Nanobody mutations at the surface of AsbD

The target is petrobactin biosynthesis protein AsbD from Bacillales: MTRQQLIKSIYDIMENSLELQTLSSFNEDARLNEDLYMDSIMVLQLILHIELDLGISIPDEVLVPRDFKTVGTLASFLEKQQKVV

The starting nanobody is: QVQLQESGGGLVQAGGSLRLSCAASGNTSSIILRGWYRQAPGKEREFVAGIFREEPIFADSVKGRFTISRDNAKNTVYLQMNSLKPEDTAVYYCAALLRSTAELYWGQGTQVTVSS

The two are predicted to dock like this:
């Protein structure tokens, strides 16, 4: 998937699976905690949905509660995981 | 399906301690995180503490005061709350995150009240 397709998919999962109410603030520079009010457990839940819904394999050693700064940082992480095929 | 049952809540004076228990039943083999959230009146639910696989994780507001442990034979997670403060007053919810479905399951909650 392209970076823009990943960002669209992140938005769709946030809307439909996590049911976030903060998506009016969503853009690539949006901060996951400060702008979208996601804690690290919600970020982990999002990553699990990405693995299940999009088929992007996330190695267990990097599947940890972690703070991505922004939507863009998360998108870059997911792009990297696709290249590890 | 996962079901979670909390116990151990109650009324305690500031500086006191309580131990919460959360027993899990059902299809528990896929649980990647088991832990605790809390919600005070008029506030949003917030993460307190959990066990991610084998590693305990804590919110900054409880670090050094709360500990978390588990008994795998009983499928039970324990939250030991020490040095309790009135701001710890909340309904405490057990939570479990399943890797296989990405679903977050919740218990019914147990009230913890810390009086000054």
């Amino acid at each position: 998937m392209t970076r823009q397709q990943l960002i669209k998919s992140i938005y769709d999962i946030m809307e439909n699976s996590l049911e976030l109410q903060t998506l009016s603030s969503f853009n690539e520079d949006a901060r996951l905690n400060e702008d979208l009010y996601m804690d690290s457990i919600m970020v982990l839940q999002l990553i699990l949905h990405i693995e299940l819904d999009l088929g992007i394999s996330i190695p267990d050693e990097v599947l940890v509660p972690r703070d991505f700064k922004t939507v863009g940082t998360l998108a870059s992480f997911l792009e990297k995981q696709q290249k590890v095929v | 399906q996962v079901q979670l049952q909390e116990s151990g809540g109650g009324l305690v004076q500031a500086g006191g301690s309580l131990r919460l228990s959360c027993a899990a039943s059902g299809n528990t083999s896929s649980i990647i995180l088991r832990g605790w959230y809390r919600q005070a009146p008029g506030k949003e639910r917030e993460f307190v503490a959990g066990i991610f696989r084998e590693e305990p994780i804590f919110a900054d507001s409880v670090k050094g005061r709360f500990t978390i442990s588990r008994d795998n034979a009983k499928n039970t997670v324990y939250l030991q709350m020490n040095s309790l403060k009135p701001e710890d007053t909340a309904v405490y919810y057990c939570a479990a995150l399943l890797r296989s479905t990405a679903e977050l399951y919740w218990g019914q909650g147990t009230q913890v009240t810390v009086s000054s």

The site is largely helical. It offers hydrophobic side chains (Ile41, Leu44, Leu48 and a loop's Leu63), polar Gln45 and His49, and acidic Asp39, Glu51 and Asp60. The nanobody meets it with framework residues and all three binding loops, CDR1 to CDR3. Residues are numbered sequentially along each chain, not by an antibody scheme.

All structures here are computer models, and every binding outcome is predicted from them rather than measured. Each candidate mutates the working design, the best nanobody so far, and is compared with it. Mutations carry forward only where stated.

1. What do Ile32Phe in CDR1 and Leu104Ser in CDR3 do together? Result: predicted affinity is lower. Ile32 only grazes the target's Leu48 and Leu63, whereas Phe32 rests against both and Leu44. Position 104 stays marginal to target Gln45. Elsewhere, the nanobody's Tyr37 and Arg99 gain contacts and its Arg53 loses a salt bridge to target Asp60. Neither mutation can be blamed alone.

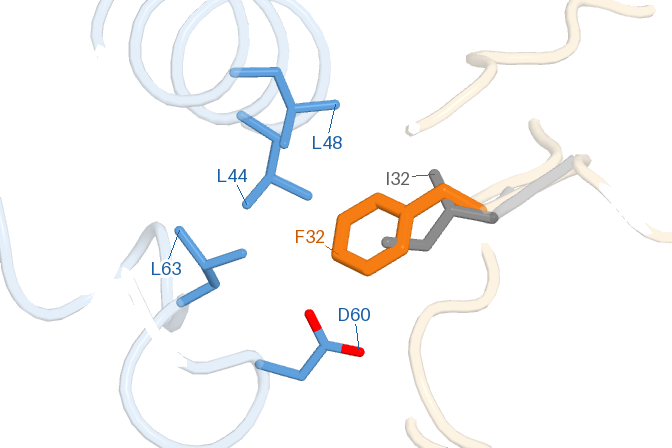
Ile32Phe beside target Leu44, Leu48, Asp60 and Leu63, with the old side chain gray, the new one orange and target residues blue. These views use one predicted model apiece and draw its polar contacts as dashes; a bond that most other predictions lack is treated as absent in the text.

2. How does Ile32Leu fare? Result: computed binding is about the same. Leucine, an isomer that branches farther from the backbone, turns glancing contacts into packing with target Leu44 and Leu48. The nanobody's Arg53 again loses its salt bridge, which may offset any gain.

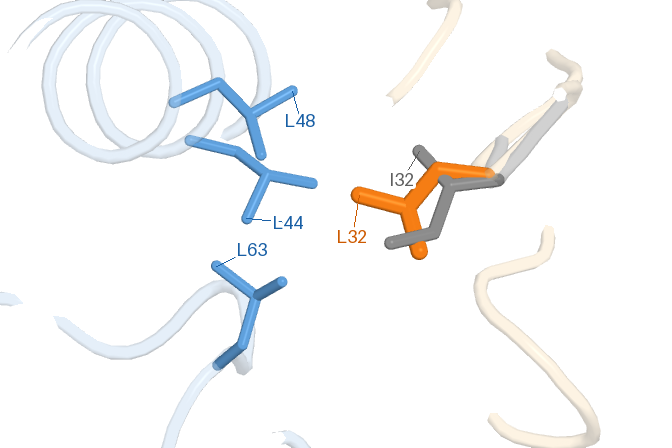
Ile32Leu with target Leu44, Leu48 and Leu63.

3. What follows from the charge reversal Arg53Asp in CDR2? Result: predicted affinity hardly moves. Arg53 lies against target Asp60, forming a salt bridge and a hydrogen bond to its backbone, while Asp53 keeps no steady contact. These links apparently contribute little overall.

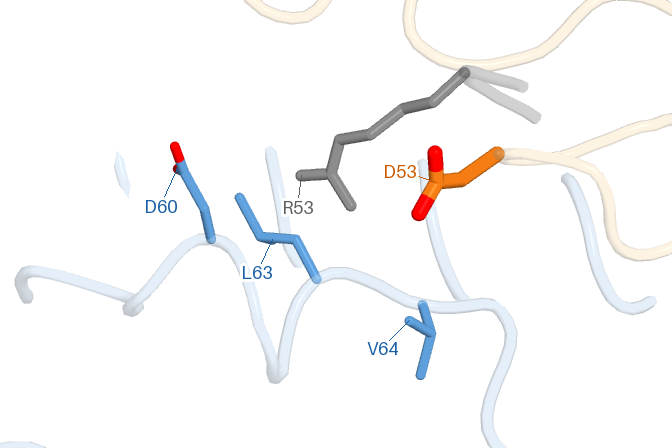
Arg53Asp with target Asp60, Leu63 and Val64.

4. What does Phe52Tyr do in CDR2? Result: the modelled interaction is essentially unchanged. Phe52 touches target Leu44, Leu63, Val64 and Pro65. Tyrosine gives up Val64 but hydrogen-bonds to the backbone of Asp60 and Leu63. The new bonds may merely repay the cost of taking a hydroxyl out of water.

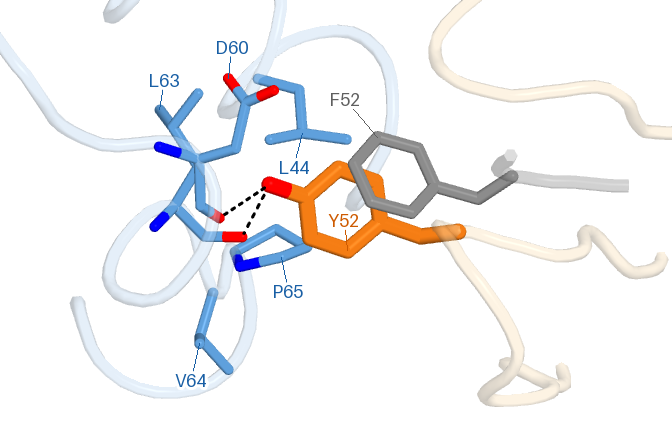
Phe52Tyr with target Leu44, Asp60, Leu63, Val64 and Pro65.

5. What about Phe52Leu? Result: the candidate is predicted to bind better and becomes the working design. Leucine keeps only target Leu44 and Val64, and the nanobody's Arg53 loses its salt bridge. However, nanobody Tyr37 and Leu104 now pack against target Ile41, and nanobody Arg99 hydrogen-bonds to the backbone of target Ile58. A side chain smaller than either ring may let the whole interface settle more closely.

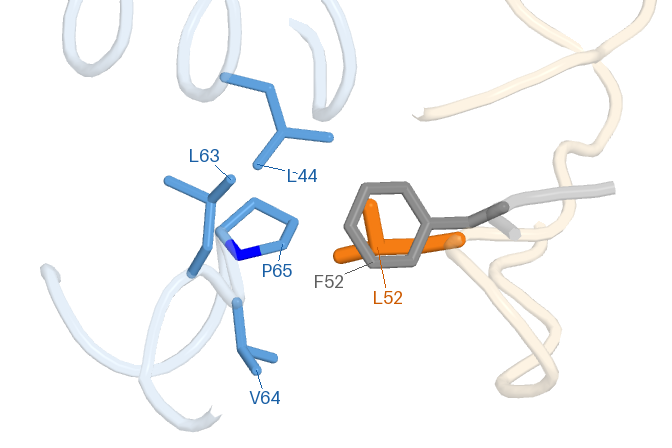
Phe52Leu with target Leu44, Leu63, Val64 and Pro65.

6. How does Leu104Val in CDR3 compare? Result: computed binding holds level. Leu104 meets target Ile41 and Gln45, and the shorter valine reaches only Gln45. This particular contact with Ile41 seems dispensable.

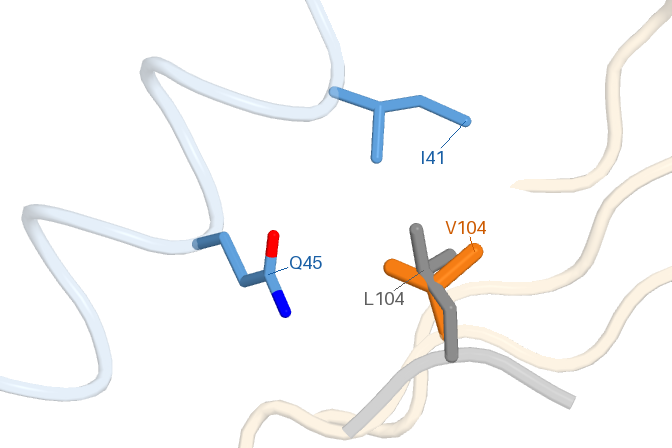
Leu104Val with target Ile41 and Gln45.

7. What happens with Leu33Trp in CDR1? Result: predicted affinity is about the same. Both side chains lie against target Ile41. With the large ring in place, nanobody Ile32 gains packing with target Leu44 and Leu48, while nanobody Tyr37 loses Ile41 and its links to target Asp39, including a hydrogen bond. The changes may cancel.

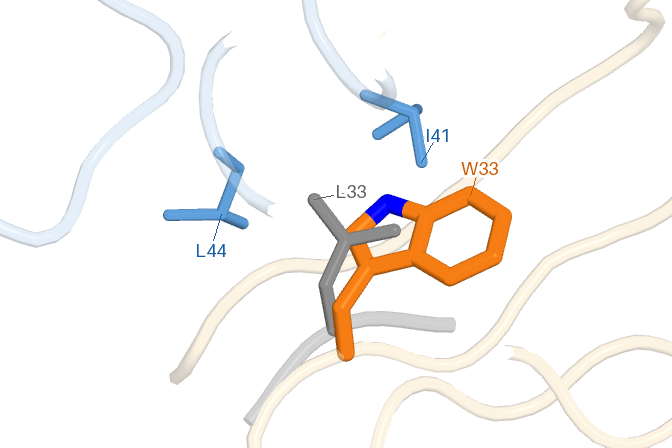
Leu33Trp with target Ile41 and Leu44.

8. What is the effect of Arg99Tyr in CDR3? Result: the modelled interaction gets weaker. Arg99 forms salt bridges with target Glu51 and Asp60, hydrogen-bonds to the Ile58 backbone and leans on Leu48. Tyrosine retains only the Leu48 contact and a hydrogen bond to Glu51, although nanobody Arg53 regains its bridge to Asp60. A positive charge between the two acids probably matters.

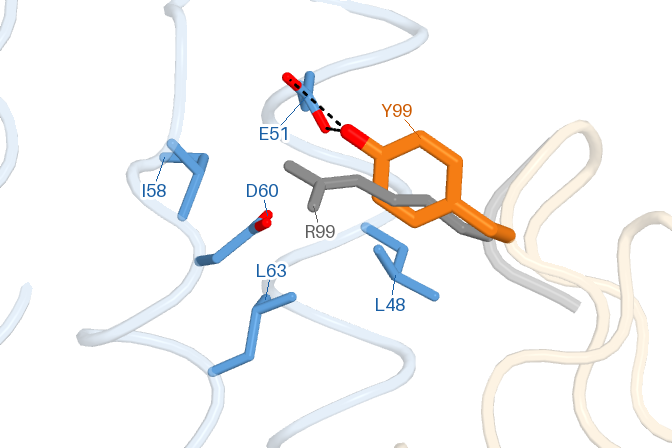
Arg99Tyr with target Leu48, Glu51, Ile58, Asp60 and Leu63.

9. How does Ala102Tyr in CDR3 fare? Result: computed binding goes down sharply. Ala102 makes a backbone hydrogen bond to target Gln45 and nestles against Leu48 and His49. Tyrosine keeps all of this and adds the target's Leu52, so the contacts do not explain the loss. Its bulk may strain a close fit.

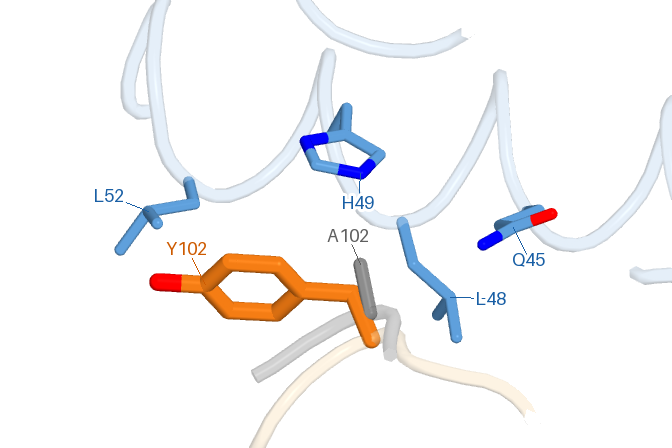
Ala102Tyr with target Gln45, Leu48, His49 and Leu52.

10. And Ala102Leu? Result: the candidate is predicted to bind far worse. No reliable binding arrangement emerges, so there are no new contacts to compare with alanine's. Taken with the tyrosine result, this suggests there is little room where position 102 meets the target helix.

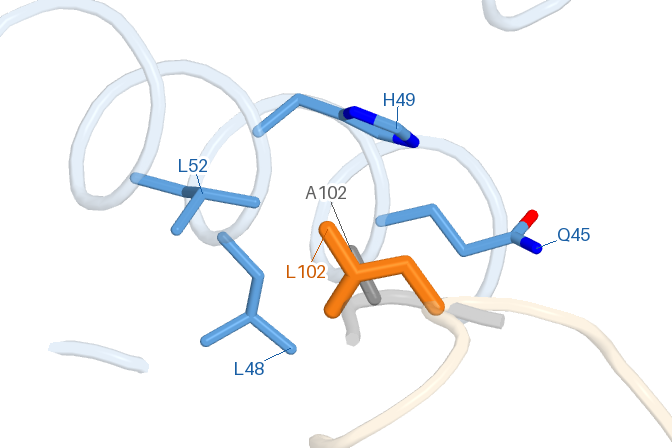
Ala102Leu with target Gln45, Leu48, His49 and Leu52.

11. What comes of pairing Leu97Val and Leu104Met in CDR3? Result: predicted affinity stays much as it was. Valine keeps target Leu44 and Gln45 but falls short of Leu48, while methionine preserves leucine's contacts with Ile41 and Gln45. The pair is tolerated, though opposing individual effects could be hidden.

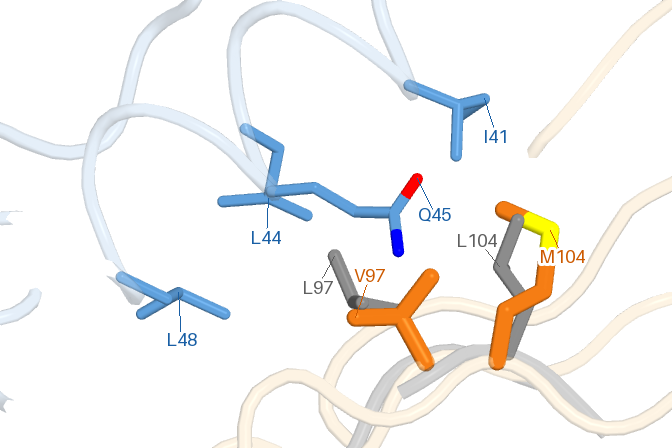
Leu97Val and Leu104Met with target Ile41, Leu44, Gln45 and Leu48.

12. What does Ile32Leu do now that nanobody position 52 is leucine? Result: the modelled interaction gets stronger, and the mutation joins the working design. Ile32 packs only against target Leu63, whereas Leu32 also reaches Leu48. This mutation made no difference in candidate 2. Here the nanobody's Arg53 salt bridge is already gone, so the added hydrophobic contact may come at no further cost.

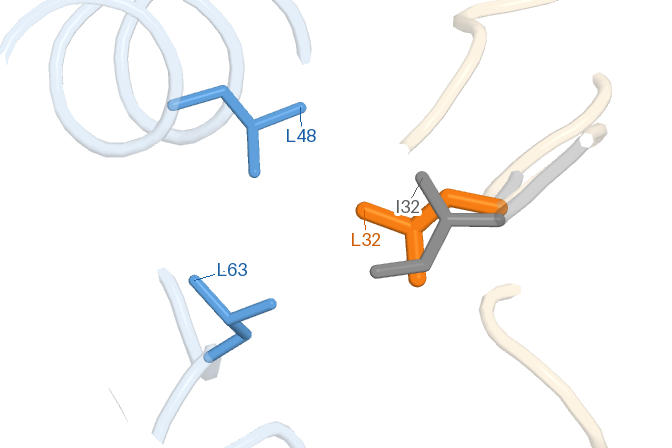
Ile32Leu with target Leu48 and Leu63.

13. How does Leu33Trp compare alongside Leu32? Result: predicted affinity is lower. Tryptophan still touches target Ile41, but the framework loses packing: Tyr37 with target Asp39 and Ile41, and Phe47 with Asp39. The ring probably crowds this area, this time without the compensating gains at position 32 seen in candidate 7.

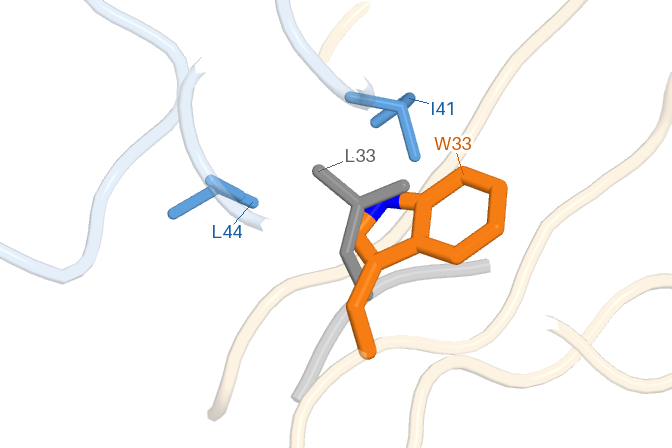
Leu33Trp with target Ile41 and Leu44.

14. What do Leu33Ile in CDR1 and Ser100Asn in CDR3 do together? Result: computed binding goes up greatly, and both mutations enter the working design. Ile33 keeps target Ile41 and adds Leu44, which nanobody Leu32 now reaches too. Asn100, like serine, only brushes the target's Leu52. The visible gains point to closer hydrophobic packing by CDR1, but neither mutation is tested alone, so the credit belongs to the pair.

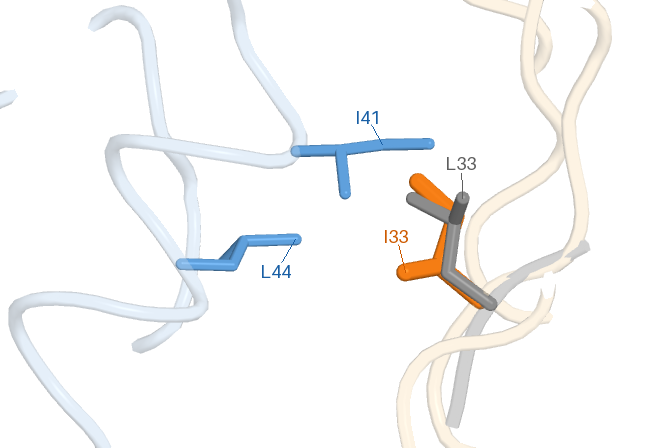
Leu33Ile with target Ile41 and Leu44.

15. What follows from Leu32Phe? Result: the candidate is predicted to bind worse. Leu32 spans target Leu44, Leu48 and Leu63. Phenylalanine trades Leu48 for charged Asp60, a poorer partner for a hydrophobic ring, and nanobody Arg99 loses touch with Leu63. An aliphatic shape seems to fit better, which is consistent with candidate 1.

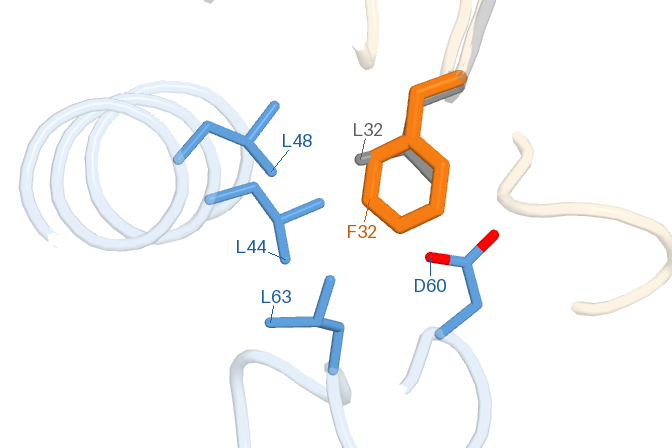
Leu32Phe with target Leu44, Leu48, Asp60 and Leu63.

16. What happens with Gly35Gln, at the end of CDR1? Result: the modelled interaction gets much weaker. Both residues have only slight contact with target Ile41, but their surroundings change. CDR2 gains contacts along target Leu63, Val64 and Pro65, while nanobody Leu32 loses Leu63 and framework Tyr37 and Phe47 lose their packing with target Asp39. A side chain where glycine had none may push the nanobody into a less favorable position.

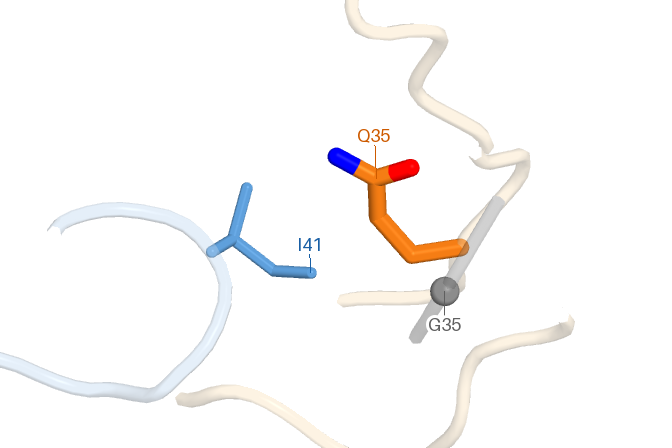
Gly35Gln with target Ile41.

17. How does Leu97Met in CDR3 fare? Result: computed binding goes down. Leu97 now touches target Ile41, Leu44, Gln45 and Leu48. Methionine loses Ile41, and nanobody Leu32 loses Leu44. Since valine is tolerated in the paired change of candidate 11, a branched side chain may suit this spot better than a flexible, unbranched one.

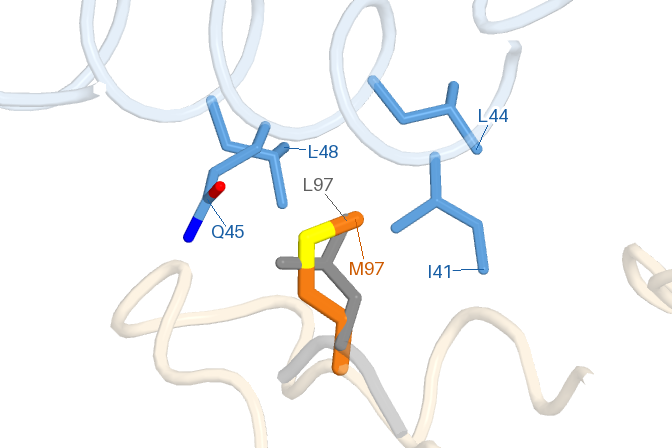
Leu97Met with target Ile41, Leu44, Gln45 and Leu48.

The best design overall is candidate 14, carrying Ile32Leu, Leu33Ile, Phe52Leu and Ser100Asn. Its predicted affinity is far higher than the starting nanobody's, and its interface is modelled with confidence.

Its sequence is: QVQLQESGGGLVQAGGSLRLSCAASGNTSSILIRGWYRQAPGKEREFVAGILREEPIFADSVKGRFTISRDNAKNTVYLQMNSLKPEDTAVYYCAALLRNTAELYWGQGTQVTVSS

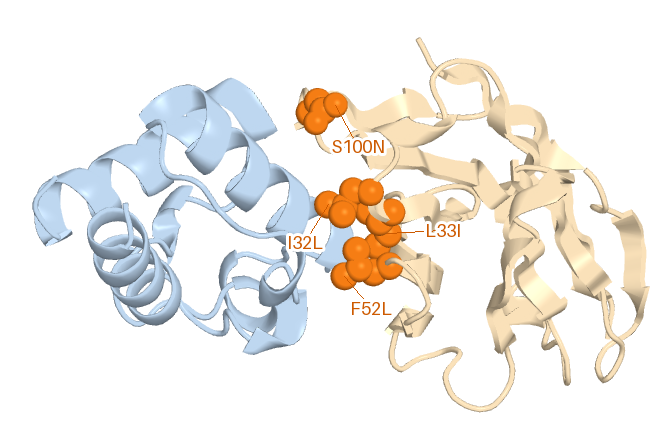
The final complex, with the target pale blue, the nanobody pale orange and side chains that differ from the start shown as orange spheres.

What does this target want from a binder? The predictions favor covering its Ile41, Leu44, Leu48 and Leu63 with branched aliphatic side chains: leucine at nanobody positions 32, 52 and 97, and isoleucine at 33, introduced together with Asn100. They favor arginine at 99, bridging target Glu51 and Asp60, and the small residues Ala102, against the target helix, and Gly35, near target Ile41. Framework Tyr37 and Phe47 hold target Asp39 and Ile41, and losing their packing tends to accompany weaker computed binding. Nanobody positions 53 and 104 appear more forgiving.

The predictions argue against aromatic rings at nanobody positions 32, 33 and 52, methionine at 97, an uncharged residue at 99 and, above all, added bulk at 35 or 102.